Editing a minibinder against D-alanine--poly(phosphoribitol) ligase subunit 2

The surface that this binder covered on D-alanine--poly(phosphoribitol) ligase subunit 2, a small protein from Eubacteriales, was a largely hydrophobic helical face bordered by acidic side chains and neighbouring loops. The binder was an 89-residue helical miniprotein. All structures and outcomes described here were computed, so the effects on binding, however believable, are predictions and were not measured.

Target sequence: MIDVTNLLWEICEDKRVFDPDFDLLSSEVLDSFAMIELFSRLEDAGIELYPTRIDRESLRTPRRIEALIRQASASL

Starting binder sequence: NNESESERSRRRRERRRDFNEIVAEFFSMARAGNFDEAKLRALKERMLKALNLPVTAAQRRILADVLIMQIGGVSEDDARQLYALLASP

This is the structural model for those sequences.
């Protein structure tokens, strides 16, 4: 199981990722650089996500990112 | 292996700033319809360098997917052209 909050901390280096409802997109804490690192880390962990097929709102908060990853991990 | 965490963090922030500037130039060219392939490919190579990640087919695909998701305001045909350029070797 991936510790999503710690992953976001490593990528974003912004303590606001510890607030599960913090708006990562409007704040630009999760910018294109951070998104690429996020998806690269997930790919390395065997979780294949296609950013163009993901609703952008699924990335808005740490809680939503965790839900996205849980859904991807539950898919066989 | 003697690099402090503070120094690694600073270098990463510098790469992130560089990456954001390069993407802004790429998006500006693309939105204006300026599809100078040589210049766009040079910007792509600078993006990959700034990311400082292994350059694999998967990494090129992720770069292309994220940038297409983020750019907005381009035609479907233009998005396909940009994707092909970004994802190519």

In the starting model, the binder's first helix lay across target Phe33 and made polar contacts with target Glu13, Asp31 and Glu37. Its second helix placed Leu51 against target Phe33 and Ile36. Its third helix ran over target Met35, Ile36, Phe39 and Pro51. Each variant carried one edit to the binder and was compared with the running best, which at first was the starting design.

The first variant was p.Ala50Val, in the second helix, where alanine only grazed target Phe33. Predicted binding was essentially unchanged, and the edit was not kept. Valine found no stable contact with the target, so its extra bulk apparently added nothing to the interface.

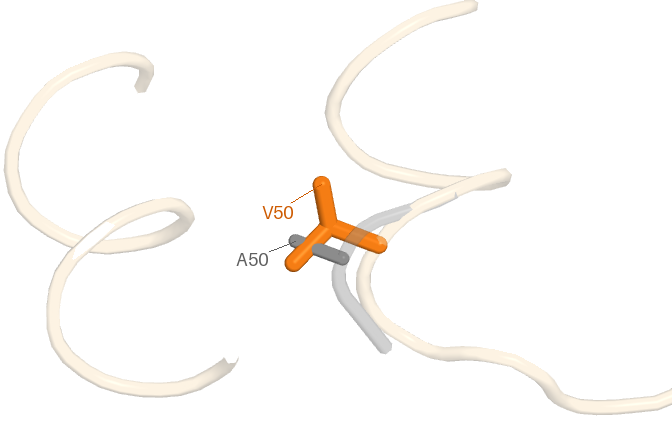
The p.Ala50Val site, with the old side chain in gray and the new one in orange; target residues, blue in these close-ups, were too distant to be drawn here. In every panel, a dashed line is a polar contact in that particular model; the description keeps to bonds found in a majority of the models.

In the third helix, p.Val66Leu replaced a valine that nestled among target Ser32, Met35, Ile36, Phe39 and Pro51. This variant was predicted to bind far worse and was dropped. Leucine kept the hydrophobic neighbours but lost target Ser32. Elsewhere, binder Arg15 left target Phe33, binder Arg16 lost its hydrogen bond to the target Glu28 backbone, and binder Met69 took over from Ile68 against target Thr52. The longer side chain probably fitted the hollow poorly and shifted the binder.

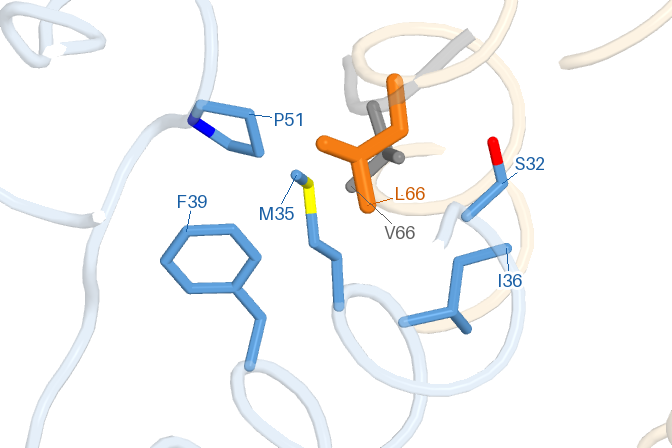
The p.Val66Leu edit among target Ser32, Met35, Ile36, Phe39 and Pro51.

The edit p.Asn20His changed a first-helix residue that hydrogen-bonded to target Asp31. The variant ranked about level with the running best and was set aside. Histidine preserved the bond and also leaned against the aspartate, while a few packing contacts elsewhere disappeared. Both side chains can donate a hydrogen bond, which may be why they were interchangeable.

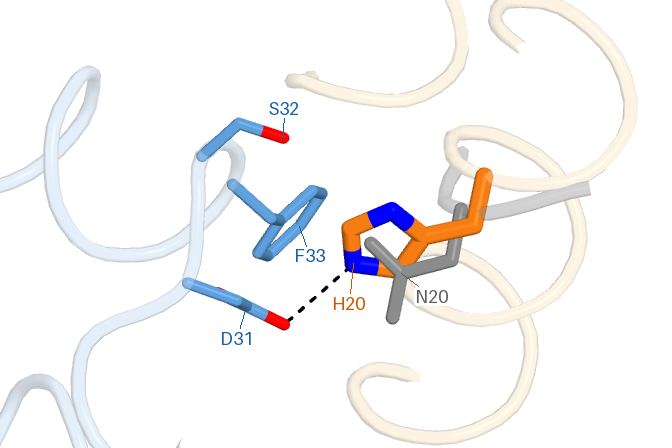
The p.Asn20His edit beside target Asp31, Ser32 and Phe33.

Next came p.Leu53Arg, in the loop between the second and third helices, where leucine made only glancing contact with target Ser40. Predicted binding was stronger, and this variant became the running best. Arginine rested against target Ser40 and formed a salt bridge with target Asp44, although binder Arg15 lost its packing against target Phe33. A long, positively charged side chain likely suited this acidic border, where leucine had little to hold.

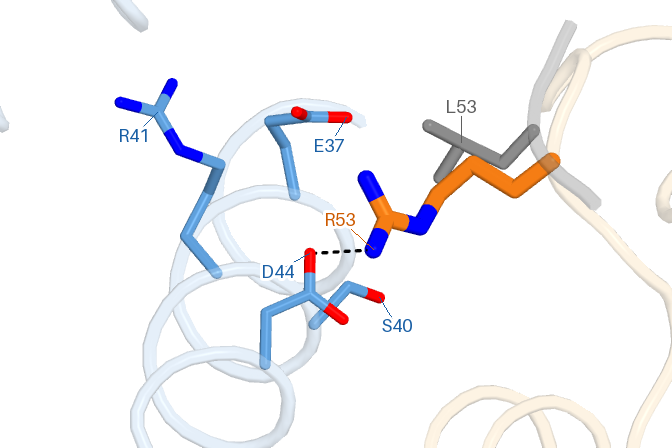
The p.Leu53Arg edit with target Glu37, Ser40, Arg41 and Asp44.

With Arg53 in place, p.Arg16Lys was tried in the first helix. The original arginine formed a salt bridge with target Asp31, hydrogen-bonded to the target Val29 backbone and lay against target Phe33. The edit had no clear effect on predicted binding and was not retained. Lysine gave up the backbone bond but kept the salt bridge and the ring contact, suggesting that the backbone bond was dispensable.

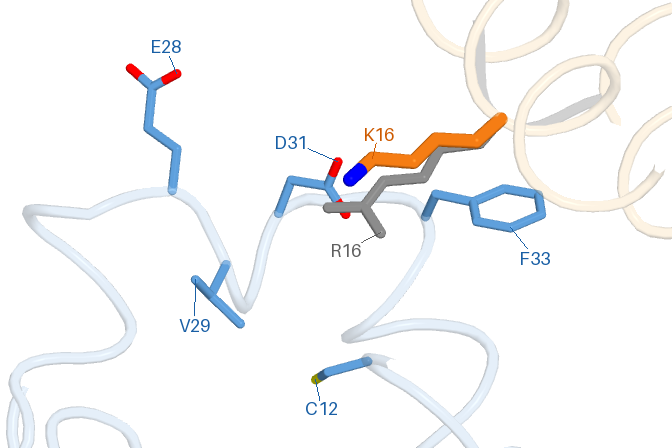
The p.Arg16Lys edit near target Cys12, Glu28, Val29, Asp31 and Phe33.

The variant p.Met69Asn altered a third-helix methionine that, in the running best, loosely brushed target Met35, Ile54, Arg56 and Leu59. The two designs performed alike in silico, so methionine stayed. Asparagine hydrogen-bonded to the backbone of target Pro51, but neighbouring binder Gln70 lost its contacts with target Met35 and Arg56. The gain and the losses may have cancelled.

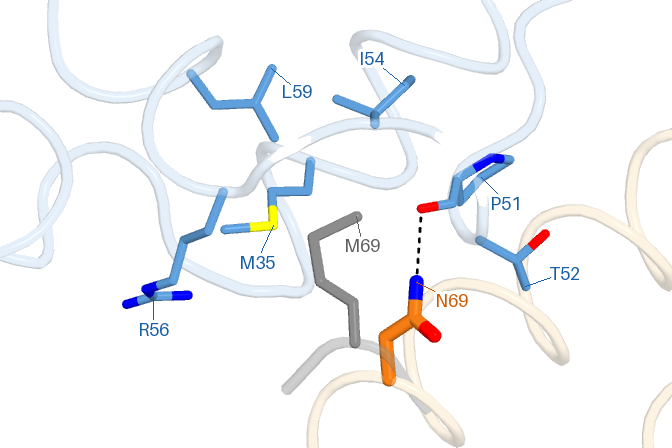
The p.Met69Asn edit with target Met35, Pro51, Thr52, Ile54, Arg56 and Leu59.

Near the start of the third helix, p.Ala58Glu replaced an alanine that sat against target Glu43. Predicted binding hardly moved, and the edit was left behind. Glutamate maintained the contact while bringing two negative charges close together. At the edge of the interface, water and side-chain flexibility may have softened the repulsion.

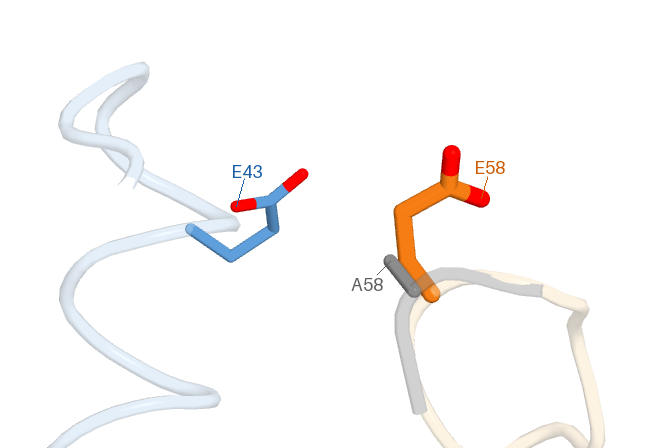
The p.Ala58Glu edit next to target Glu43.

The edit p.Met29Leu concerned a first-helix methionine with no lasting contact with the target. The variant ranked much the same and was not adopted. Leucine was equally out of reach, so a neutral result was unsurprising for this exchange of similar hydrophobic residues.

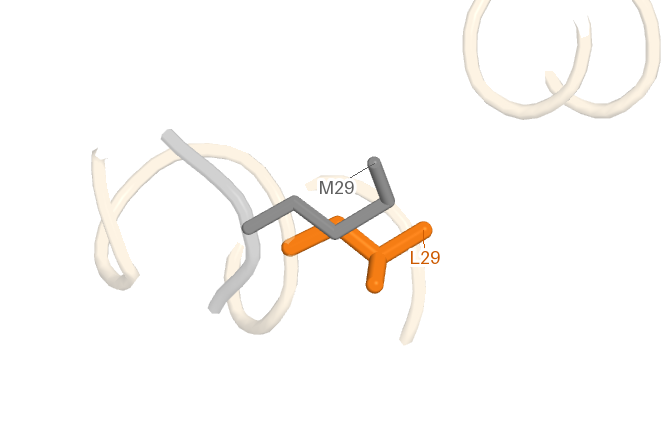
The p.Met29Leu site, with no target residue near enough to be drawn.

Binder position 16 was revisited with p.Arg16His, removing the arginine that engaged target Val29, Asp31 and Phe33. The variant was predicted to bind about as well as the running best, which kept its place. Histidine hydrogen-bonded to target Asp31 and touched both it and Phe33. Meanwhile, binder Arg13 gained a salt bridge with target Glu13, and binder Arg12 came away from target Phe33. Taken with the lysine result, this suggested that a polar link to the aspartate and some cover for the ring were sufficient.

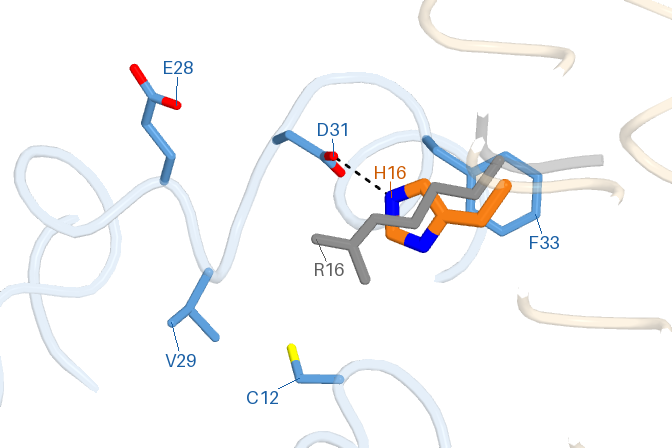
The p.Arg16His edit near target Cys12, Glu28, Val29, Asp31 and Phe33.

One residue earlier, p.Arg15Asn replaced an arginine that just skimmed target Phe33. The ranking showed no real difference, and arginine was retained. Asparagine settled against the ring, but a small polar side chain probably buried too little of it to matter.

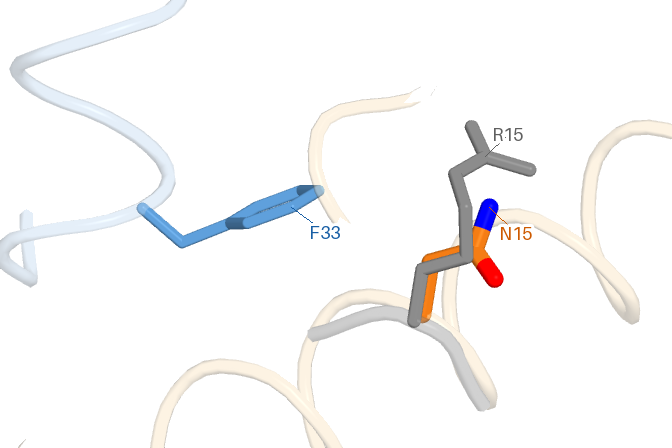
The p.Arg15Asn edit beside target Phe33.

Back in the third helix, p.Leu67Tyr changed a leucine that had only faint contact with target Ser32. The edit was predicted to impair binding severely and was rejected. Tyrosine made no persistent target contact, binder Gln70 lost its hydrogen bond to target Arg56, and binder Arg53 gained one to the target Ser40 backbone. These changes did not explain so large a drop. One possibility is that the bulky ring disturbed the packing of the binder's own helices.

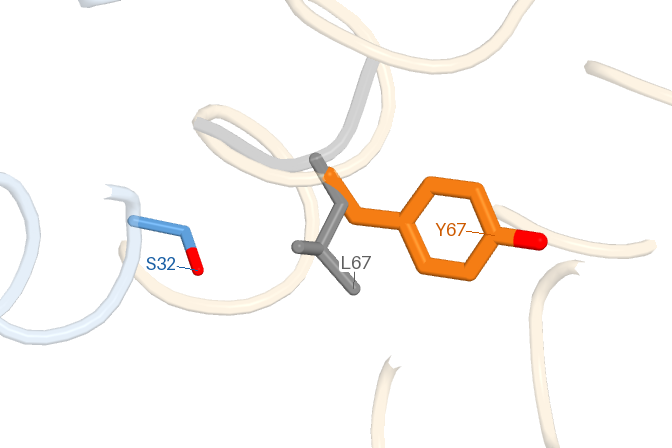
The p.Leu67Tyr edit near target Ser32.

The variant p.Val66Ala returned to the valine that, in the running best, touched target Ser32, Met35, Ile36 and Phe39. It underperformed in silico, and valine stayed. Alanine reached only target Ile36 and Phe39. Binder Gln70 moved against target Ser32 and lost its bond to target Arg56, while binder Arg15 regained target Phe33. Since both a larger and a smaller side chain had ranked lower, the hollow seemed to select for size and shape, with alanine leaving it underfilled.

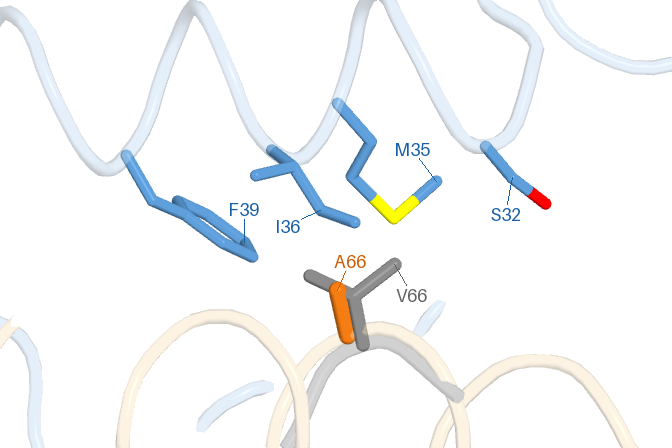
The p.Val66Ala edit among target Ser32, Met35, Ile36 and Phe39.

The edit p.Phe19Tyr added a hydroxyl to a first-helix ring that lay against target Ser32, Phe33 and Ile36. Predicted binding was comparable, and the edit was not carried forward. Tyrosine kept those contacts and hydrogen-bonded to target Ser32, while binder Gln70 lost its bond to target Arg56. The ring, common to both residues, probably did most of the work.

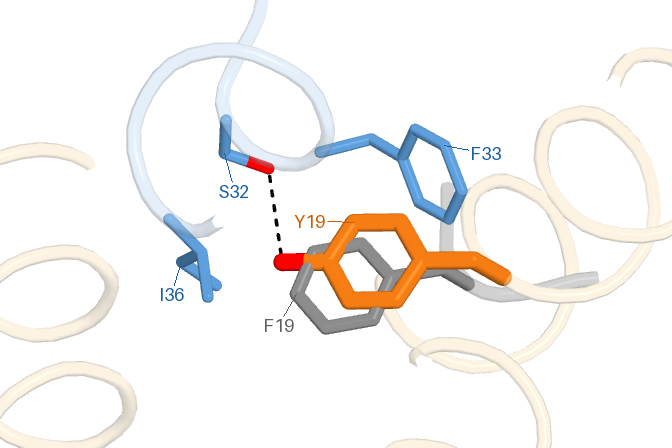
The p.Phe19Tyr edit against target Ser32, Phe33 and Ile36.

In p.Asp65Glu, a third-helix aspartate that touched target Pro51 was lengthened by one methylene group. This variant outperformed the running best in silico and replaced it, so the design now carried Arg53 and Glu65. Glutamate lay along target Tyr50, Pro51 and Thr52 and hydrogen-bonded to both the backbone and the side chain of Thr52. Binder Arg61 also gained contact with target Glu48, and binder Met69 with target Met35. With the charge unchanged, the benefit likely came from reach, which put the carboxylate where the threonine could donate hydrogen bonds to it.

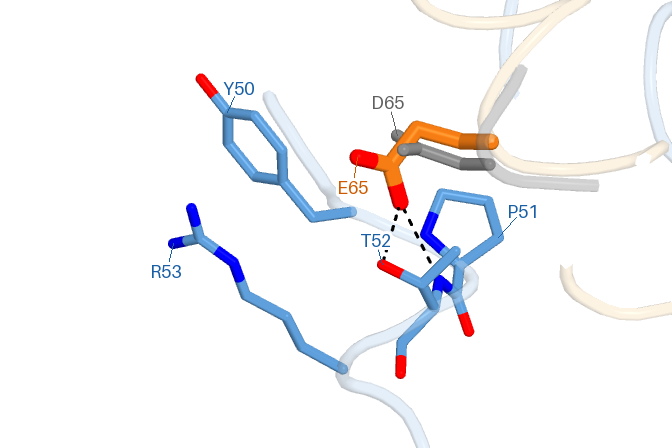
The p.Asp65Glu edit with the target's Tyr50, Pro51, Thr52 and Arg53.

One helical turn away, p.Ile62Glu replaced an isoleucine seated against target Ile36, Phe39, Ser40 and Glu43. Predicted binding was much weaker, and the variant was discarded. Glutamate still touched target Phe39 and hydrogen-bonded to target Ser40, but it lost target Ile36 and brought its charge close to target Glu43. Binder Arg53 lost a salt bridge it had been making with target Glu37, and several first-helix contacts rearranged. Burying a carboxylate on a hydrophobic patch beside another acid probably cost far more than the new bond repaid.

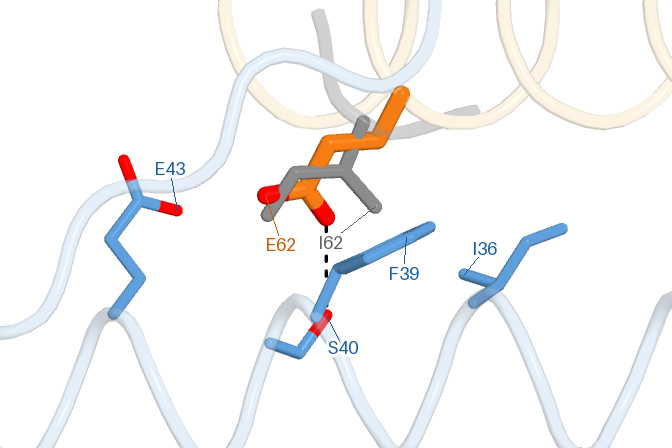
The p.Ile62Glu edit against target Ile36, Phe39, Ser40 and Glu43.

Further along the third helix, p.Ile68Thr changed an isoleucine resting on target Thr52. The variant ranked neither higher nor lower to any clear degree and was not kept. Threonine held the same contact, so this peripheral position apparently did not need the larger hydrophobic group.

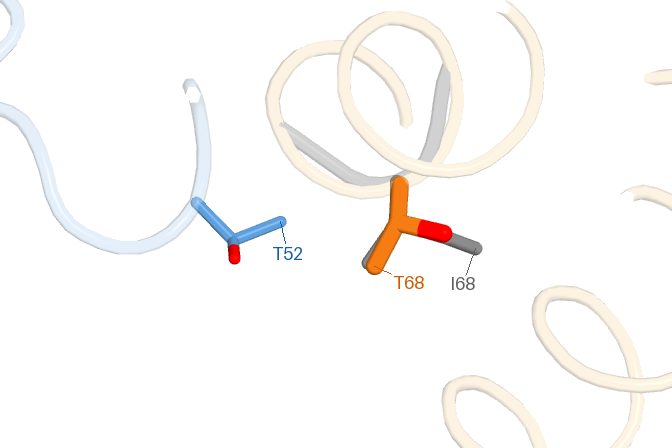
The p.Ile68Thr edit beside target Thr52.

The edit p.Phe19Tyr was then tried on the design containing Glu65, where phenylalanine still touched target Ser32, Phe33 and Ile36. Once again predicted binding stayed about the same, and phenylalanine remained. Tyrosine kept the packing and bonded to target Ser32, while binder Gln70 lost contact with target Met35 and Arg56. In both backgrounds, a new hydrogen bond seemed to be offset by losses nearby.

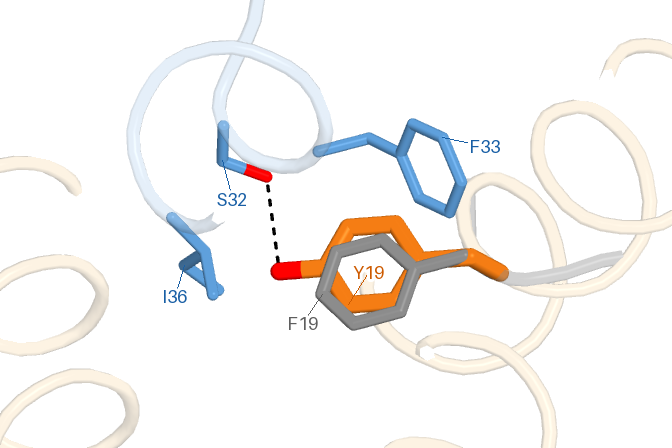
The p.Phe19Tyr edit in the Glu65 background, with target Ser32, Phe33 and Ile36.

In the second helix, p.Leu51Phe enlarged a residue that pressed against target Phe33 and Ile36. The variant matched the running best in silico without displacing it. Phenylalanine kept both contacts and extended to target Glu37, whose salt bridge passed from binder Arg53 to binder Arg12. The site appeared to have room for either hydrophobic residue.

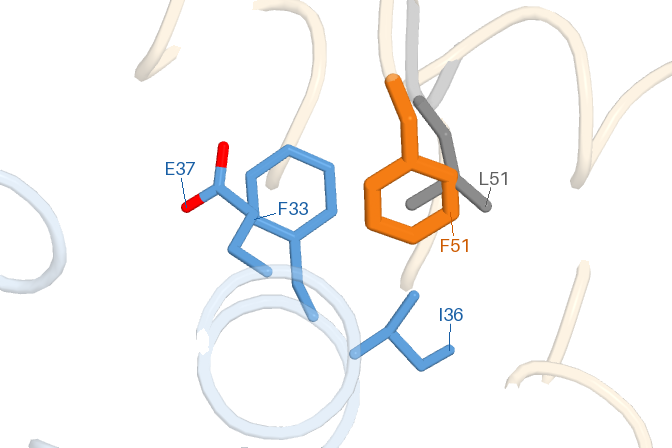
The p.Leu51Phe edit with target Phe33, Ile36 and Glu37.

The variant p.Gln59Met removed a third-helix glutamine that hydrogen-bonded to target Ser40. It was predicted to bind similarly and was not taken up. Methionine made only light contact with target Ile36 and Ser40, which suggested that the original hydrogen bond contributed little.

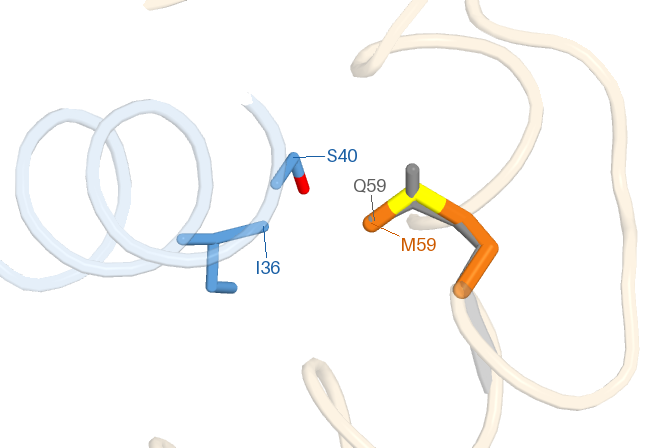
The p.Gln59Met edit near target Ile36 and Ser40.

The best design overall was p.Leu53Arg + p.Asp65Glu. It ranked far higher than the starting design, and its interface was predicted with confidence.

Final binder sequence: NNESESERSRRRRERRRDFNEIVAEFFSMARAGNFDEAKLRALKERMLKALNRPVTAAQRRILAEVLIMQIGGVSEDDARQLYALLASP

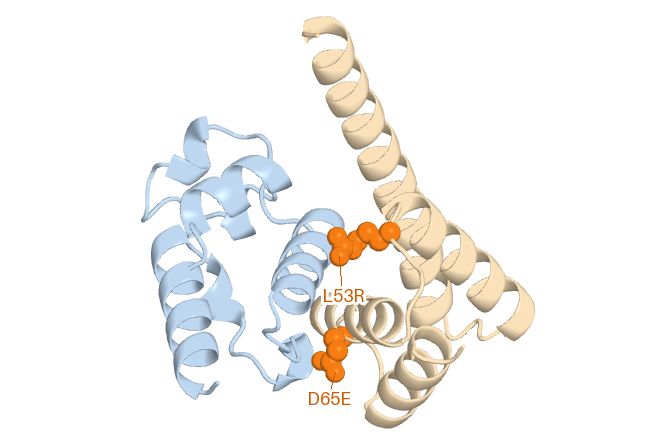
The whole final complex, with the target in pale blue, the binder in pale orange and the side chains changed from the start, Arg53 and Glu65, as orange spheres.

Overall, the predictions favored a closely fitted hydrophobic centre on the binder's third helix. Position 62 was best served by isoleucine over target Ile36 and Phe39, and position 66 by valine, neither enlarged nor trimmed, in the hollow by target Met35. Position 67 did better with leucine than tyrosine, despite having little target contact. Around target Phe33 and Ile36, either aromatic residue tried at binder position 19 served, as did leucine or phenylalanine at 51.

At the border, the predictions favored side chains long enough to reach specific partners: arginine at binder position 53 for target Asp44 and Glu37, and glutamate at 65 for target Thr52. Binder positions 16 and 20 accepted different hydrogen-bond donors facing target Asp31, and the edits at 15, 29, 50, 58, 59, 68 and 69 made little difference. The changes to avoid, on these predictions, were a buried acid at 62, a change of size at 66 and a bulky ring at 67. An added hydrogen bond or contact was not by itself enough to strengthen predicted binding.